Engineer: The target is a DUF3298 domain-containing protein from Pseudomonas plecoglossicida: MKITKADIEGDFLNVVAEGYFFGHGAGSAANRVISVNLNLKTGEPVEFKDLFRAGYIKPINQLTASRLSSQIPDHWFETVTDDQCYYFDSSYLNLCFSEYGVASGANGNVTVSIKIKDLRGFVSLNGPLAFAF

The starting binder is a nanobody, numbered sequentially rather than by an antibody scheme: QVQLVESGGGLVQAGGSLRLSCAASGSISSILYMGWYRQAPGKERELVAAIFSTGRLMYYADSVKGRFTISRDNAKNTVYLQMNSLKPEDTAVYYCAAYDYAIRLRYWGQGTQVTVSS

Folding the sequences together gives this model.
Amino acid sequence: MKITKADIEGDFLNVVAEGYFFGHGAGSAANRVISVNLNLKTGEPVEFKDLFRAGYIKPINQLTASRLSSQIPDHWFETVTDDQCYYFDSSYLNLCFSEYGVASGANGNVTVSIKIKDLRGFVSLNGPLAFAF
Amino acid sequence: QVQLVESGGGLVQAGGSLRLSCAASGSISSILYMGWYRQAPGKERELVAAIFSTGRLMYYADSVKGRFTISRDNAKNTVYLQMNSLKPEDTAVYYCAAYDYAIRLRYWGQGTQVTVSS
Repeated sequence: MKITKADIEGDFLNVVAEGYFFGHGAGSAANRVISVNLNLKTGEPVEFKDLFRAGYIKPINQLTASRLSSQIPDHWFETVTDDQCYYFDSSYLNLCFSEYGVASGANGNVTVSIKIKDLRGFVSLNGPLAFAF
Repeated sequence: QVQLVESGGGLVQAGGSLRLSCAASGSISSILYMGWYRQAPGKERELVAAIFSTGRLMYYADSVKGRFTISRDNAKNTVYLQMNSLKPEDTAVYYCAAYDYAIRLRYWGQGTQVTVSS
């Protein structure tokens, strides 16, 4: 795994790593993407669910599917999870999907970018994205 | 499973130096970063320094930047914290931590006491 992104926004660190992963029992390597997201004050991990208020999955799924349909019409995205791979900067929340996660292997790893301002009403007021509101 | 063993703590006069070591063993192929946390009496635990295994990215808390250096010996699977220009406010129990990205779990050492006398 190789670090491909590392950004600090406020008190939060986002690290993205990518590389081929050979799983036990799997006959082939697949490209993988992971993130580590830290609160720098406490050193504690920040999960995707911690960005949002309760009930966030449905509206985030709708935004994600809309963005994916525009760039990859043949995608098979169903839902984000509480531990979704992500990183953000001052303007965008970016969701990362490993190869085969939401589309065919021809697409490699896939990133879906959502303007943070489009998340008004969904973000946690005590979370890492509150700075934008 | 990952096991972390800290060493190198002790008593030192202000202005002095110590080097902490953290040896990692077990299933370490999925460790993304290792770091040092500290907890002083009556205070919250805080991240002091971290080193990421790929890309050589390092983080330091503002209170230790310029004084502390984190490093790694890949052959020994050991992370070091070189602590220079020590101050009484650096007195704490120092904990090694390692993050396994495959199972999303952070492992902890037992801690080593650092005491800085004035």

Where does it sit?

Analyst: On largely hydrophobic target strands carrying I3, L13, V15, V36 and L38, and beside the target's L40 to T42 loop. All structures and binding effects here are computed, so experiments might show something different.

Engineer: Binder Y33, in CDR1, rests against target V36 and L38. Is Y33->R worth synthesizing for tighter binding?

Analyst: No, predicted binding is far worse. No reliable pose emerges, plausibly because arginine brings a charge onto hydrophobic side chains.

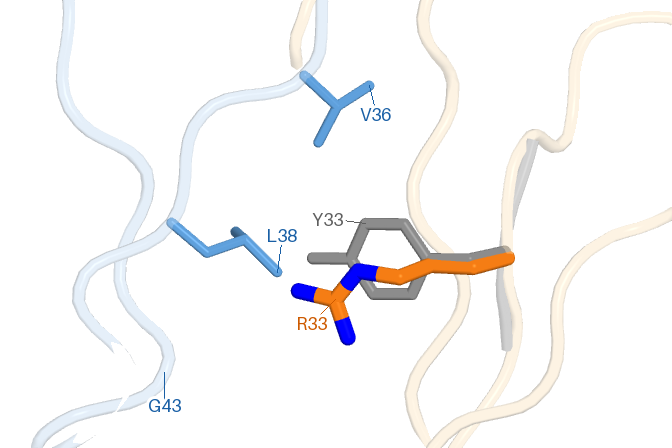
Y33->R overlaid on the earlier pose near target V36, L38 and G43, with the old side chain gray, the new orange and the target blue. The close-ups each come from a single predicted structure, whose polar contacts are dashed; the text goes by what most predictions agree on, which may be fewer bonds.

Engineer: In CDR3, A102 has no steady contact, while R106 hydrogen-bonds to target G43's backbone and forms a salt bridge with target E44. Does binding drop after A102->L + R106->K?

Analyst: No, it is predicted to rise, making this the parent sequence. L102 reaches target M1, and K106 keeps only the hydrogen bond. Binder Y101 gains target I3, A17 and a hydrogen bond to M1's backbone. Added packing may explain it, though neither mutation is isolated.

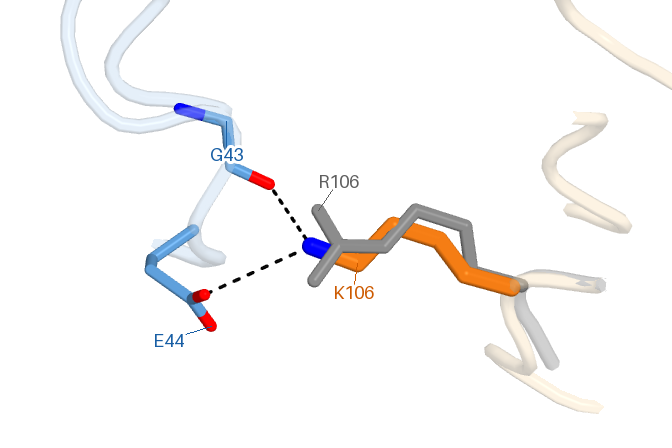
R106->K near target G43 and E44, with the old binder overlaid on the new pose.

Engineer: CDR3's Y99 touches target V36. Does Y99->A bind more tightly than the parent sequence?

Analyst: No, modelled binding is weaker. Alanine holds no steady contact, probably being too short.

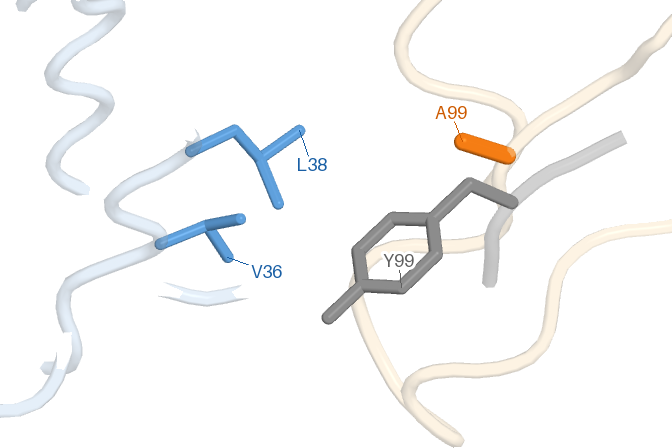
Y99->A beside target V36 and L38.

Engineer: CDR2's F52 now touches target L13. Is F52->Y worth making?

Analyst: Yes, the predicted gain is large, and it carries forward. Y52 spans target L13, L38 and L40. Binder Y33 and framework Y37 gain hydrogen bonds to the backbone of target G43 and T42, respectively. Some contacts go, including Y101's hydrogen bond, but the binder seems better seated along the loop.

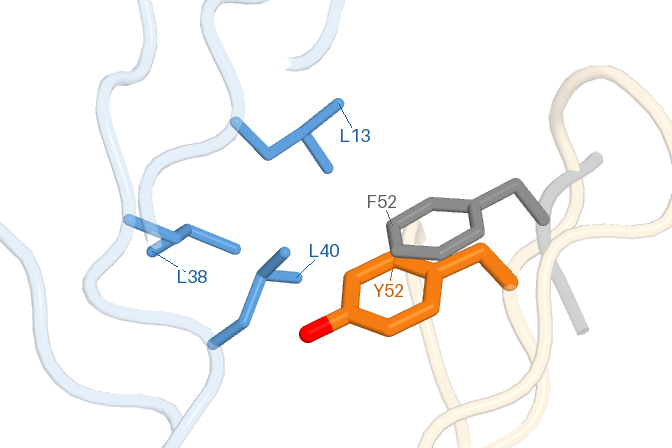
F52->Y with target L13, L38 and L40.

Engineer: CDR2's Y59 lies against target L40 and K41. Does Y59->I lower binding?

Analyst: Yes, sharply, in the prediction. I59 keeps only target L40, and binder Y101 loses target V36, although binder D62 gains a salt bridge to target K41. The lost packing may matter in this particular parent sequence.

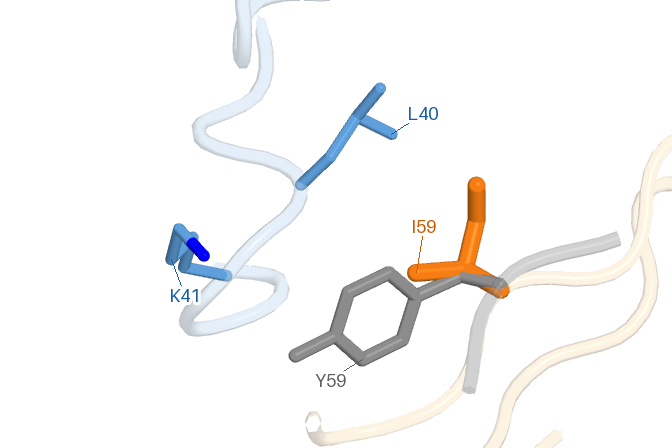
Y59->I beside target L40 and K41.

Engineer: CDR2's T54 touches target A6. In CDR3, Y99 grazes target V36, L38 and P45, and R104 hydrogen-bonds to target S35's backbone. Does T54->V + Y99->F + R104->P bind more tightly?

Analyst: Yes, it is predicted to, and becomes the parent sequence. V54 adds target I3, F99 settles against the three residues tyrosine grazed, and P104 has no steady contact. Shedding two hydroxyls may suit this nonpolar surface, but the credit cannot be divided.

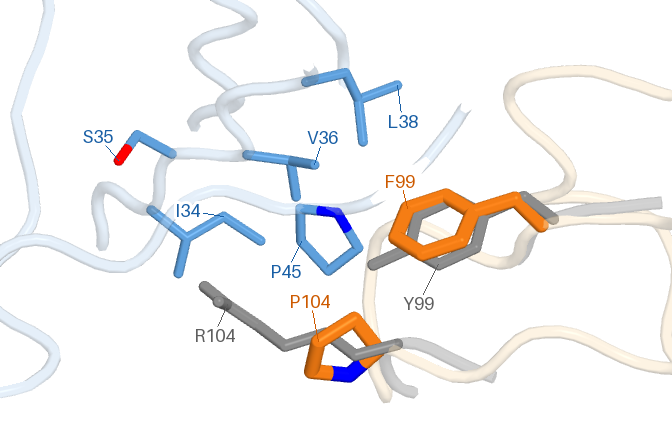
Y99->F + R104->P near target I34, S35, V36, L38 and P45.

Engineer: Y52 contacts target L13 and L40, Y101 covers target I3, A17 and V36, and K106 now pairs with target E44. Is Y52->W + Y101->V + K106->S worth synthesizing?

Analyst: No, expected binding is far worse, with no dependable pose. Crowding at 52, lost reach at 101 and the missing charge could each contribute.

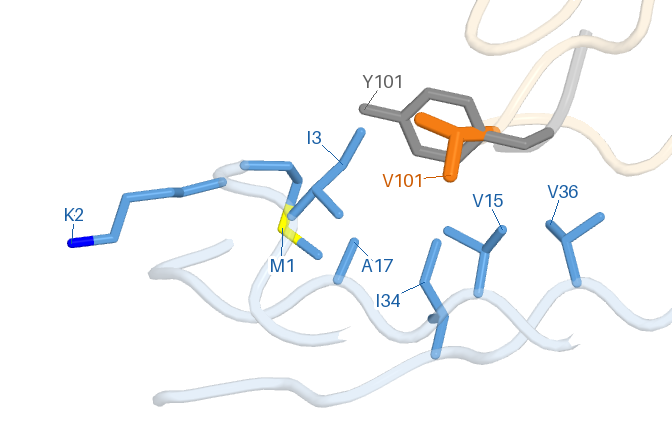
Y101->V among target residues including I3, A17 and V36.

Engineer: CDR1's L32 touches target V15, Y33 meets target L38 and G43, and CDR2's L57 touches target I8 and L13. Does binding fall with L32->T + Y33->V + L57->V?

Analyst: Yes, predicted binding falls steeply, and the binder's placement becomes uncertain. Shortening all three side chains probably leaves gaps, and valine lacks tyrosine's hydrogen-bonding hydroxyl.

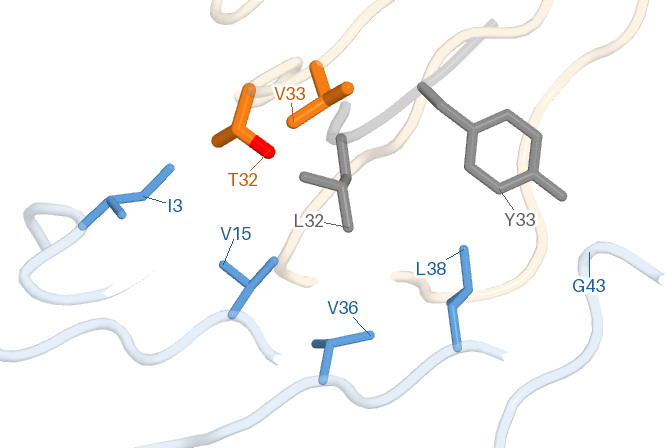
L32->T + Y33->V near target V15, V36, L38 and G43.

Engineer: With L32, L57 and Y101 making those same contacts, does L32->A + L57->I + Y101->F bind more tightly?

Analyst: No, computed binding is weaker. A32 only brushes target L38, I57 loses target L13, and F101 loses target A17. Thinner packing apparently outweighs a new hydrogen bond from Y52 to target L40's backbone.

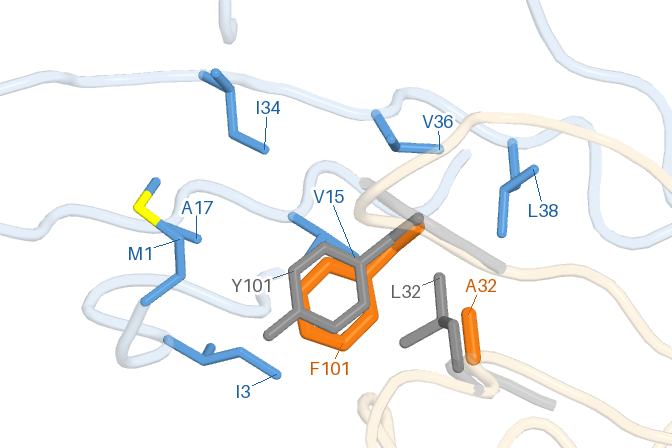
L32->A + Y101->F near target I3, V15, A17, V36 and L38.

Engineer: Y59 still lies on target L40 and K41, and Y101 on target I3, A17 and V36. Is Y59->I + Y101->F worth making?

Analyst: Probably not; predicted binding looks unchanged. I59 loses target K41, F101 loses target V36, and L57 loses target L13. The contacts don't explain why Y59->I is tolerated here; the newer parent sequence or F101 may compensate.

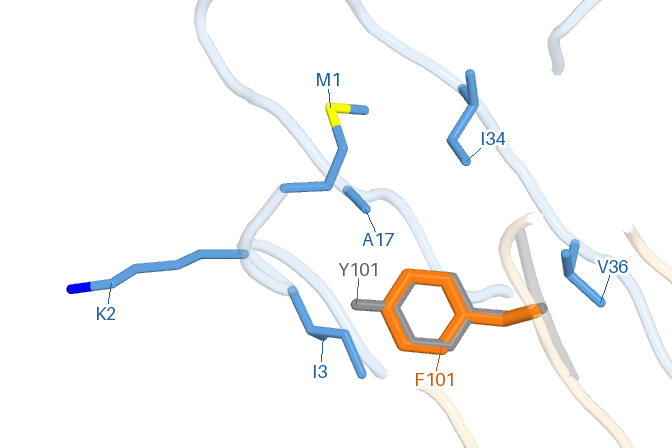
Y101->F near target I3, A17, I34 and V36.

Engineer: L102 touches target M1. Does binding go down with L102->Y?

Analyst: No, it stays level in the prediction, so leucine remains. Tyrosine meets the same methionine, and its extra bulk seems to add nothing.

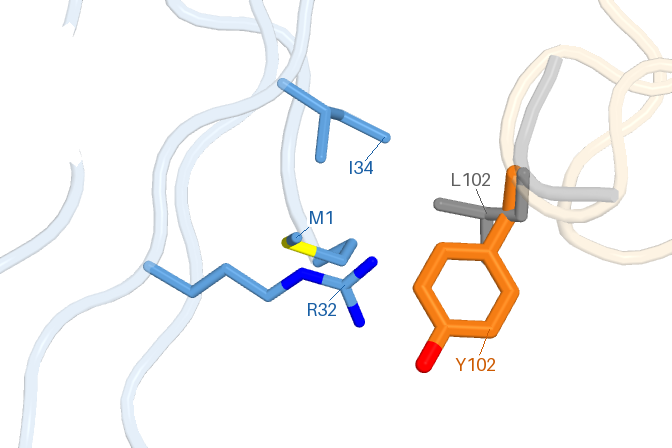
L102->Y with target M1, R32 and I34.

Engineer: Does Y101->M, replacing the ring over target I3, A17 and V36, tighten binding?

Analyst: No, modelled binding is essentially unchanged, and tyrosine stays. M101 keeps target I3, while binder L32 picks up target V36. A long hydrophobic side chain may be enough here.

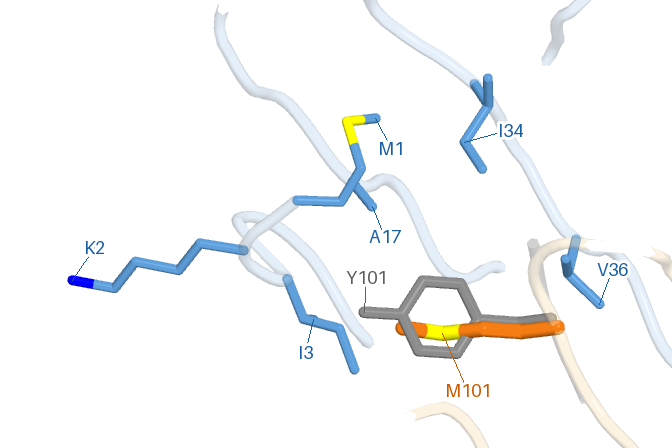
Y101->M near target I3, A17 and V36.

Engineer: CDR2's S53 has no steady contact, and V54 touches target I3 and A6. Is S53->M + V54->F worth synthesizing?

Analyst: No, it is expected to bind worse. M53 finds no lasting partner, and F54 trades target I3 for L13 and V15. The ring may fit less well despite touching more, though methionine could also be responsible.

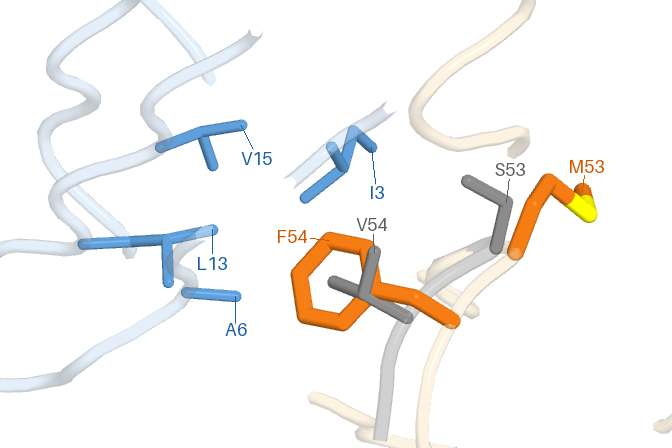
S53->M + V54->F with target I3, A6, L13 and V15.

Engineer: Y33 leans on target L38 and hydrogen-bonds to target G43, while V54 sits on target I3 and A6. Does Y33->L + V54->D reduce binding?

Analyst: Yes, the predicted loss is large, and no convincing pose remains. Leucine's side chain cannot hydrogen-bond, and aspartate probably pays to bury its charge.

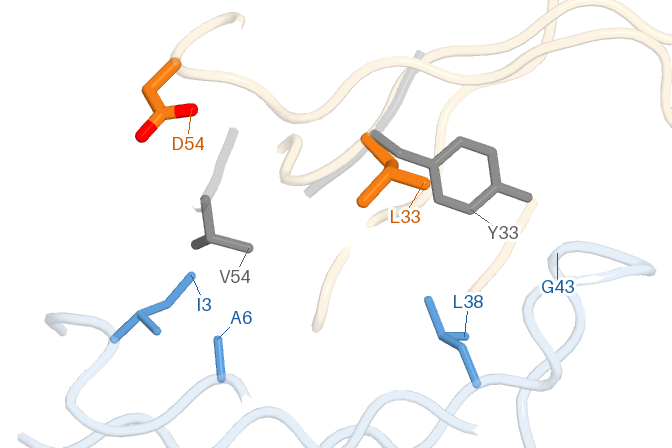
Y33->L + V54->D overlaid on the earlier pose near target I3, A6, L38 and G43.

Engineer: L32 rests on target V15. Does L32->E bind more tightly than the parent sequence?

Analyst: No, computed binding is far weaker, without a trustworthy pose. A carboxylate is likely costly against this hydrophobic patch.

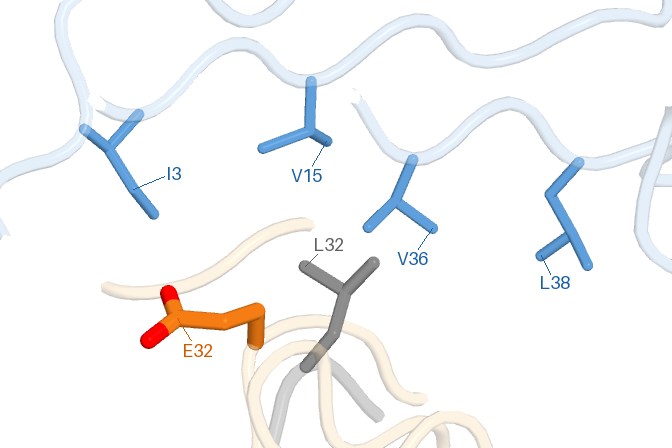
L32->E with target I3, V15, V36 and L38.

Engineer: Is L32->N, an uncharged replacement at that contact with target V15, worth making?

Analyst: No, it too is predicted to bind far worse, with no clear placement. That suggests polarity itself is unwelcome here.

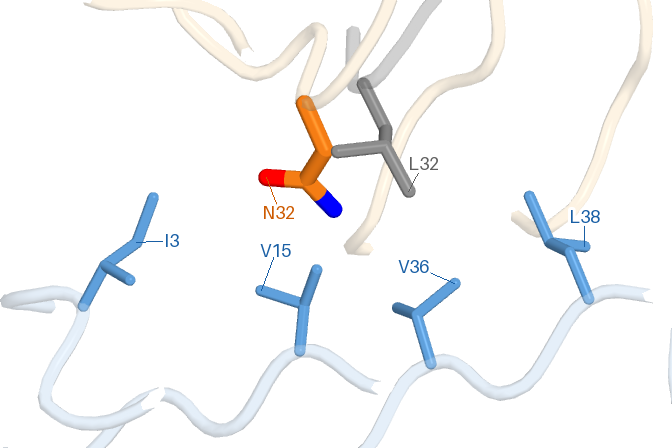
L32->N with target I3, V15, V36 and L38.

Engineer: Y33 meets target L38 and G43, L57 meets target I8 and L13, and K106 pairs with target E44. Does binding drop after Y33->I + L57->Y + K106->R?

Analyst: Yes, predicted binding drops greatly, and the pose is unresolved. Arginine fits in the starting binder, so losing Y33 or crowding position 57 seems the likelier cause.

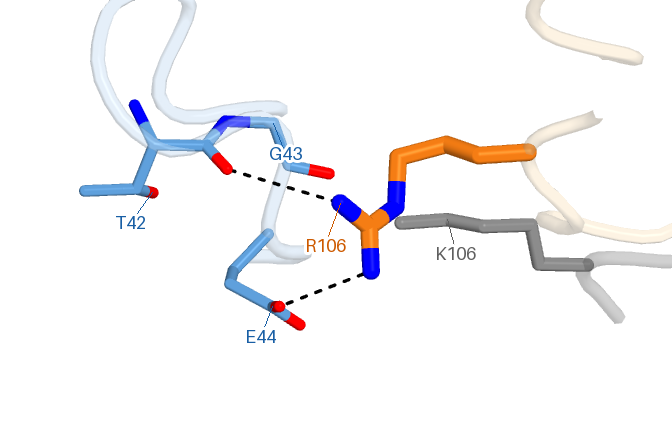
K106->R near target T42, G43 and E44.

Engineer: Which sequence comes out best?

Analyst: The one carrying F52->Y + T54->V + Y99->F + A102->L + R104->P + R106->K, predicted to bind far better than the start and with a confident pose: QVQLVESGGGLVQAGGSLRLSCAASGSISSILYMGWYRQAPGKERELVAAIYSVGRLMYYADSVKGRFTISRDNAKNTVYLQMNSLKPEDTAVYYCAAFDYLIPLKYWGQGTQVTVSS

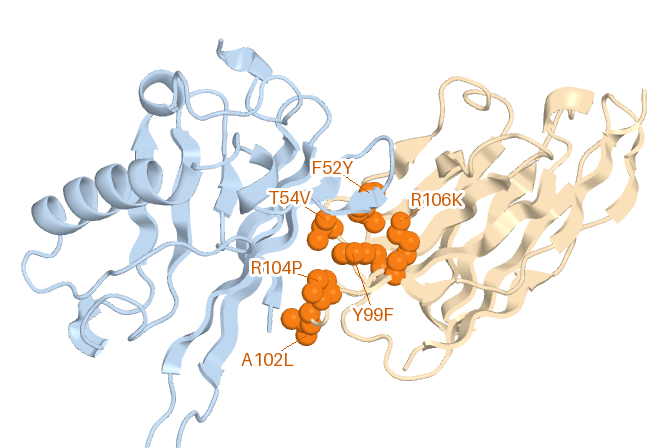
The final complex, with the target pale blue, the binder pale orange and the changed side chains as orange spheres.

Engineer: What does this target want from a binder?

Analyst: The predictions favor hydrophobic cover across its strands: binder L32 on target V15, V54 on target I3 and A6, L57 on target I8 and L13, and F99 on target V36, L38 and P45. Along the target's L40 to G43 stretch they favor tyrosines, with binder Y52 and Y59 packing and Y33 and Y37 hydrogen-bonding to the backbone. Binder K106 supplies a positive charge for target E44, while position 101 tolerates methionine and 102 tyrosine.

They disfavor polar or charged residues at binder position 32 and alanine at 99. Every variant replacing Y33 also fares far worse, although only arginine is tested alone.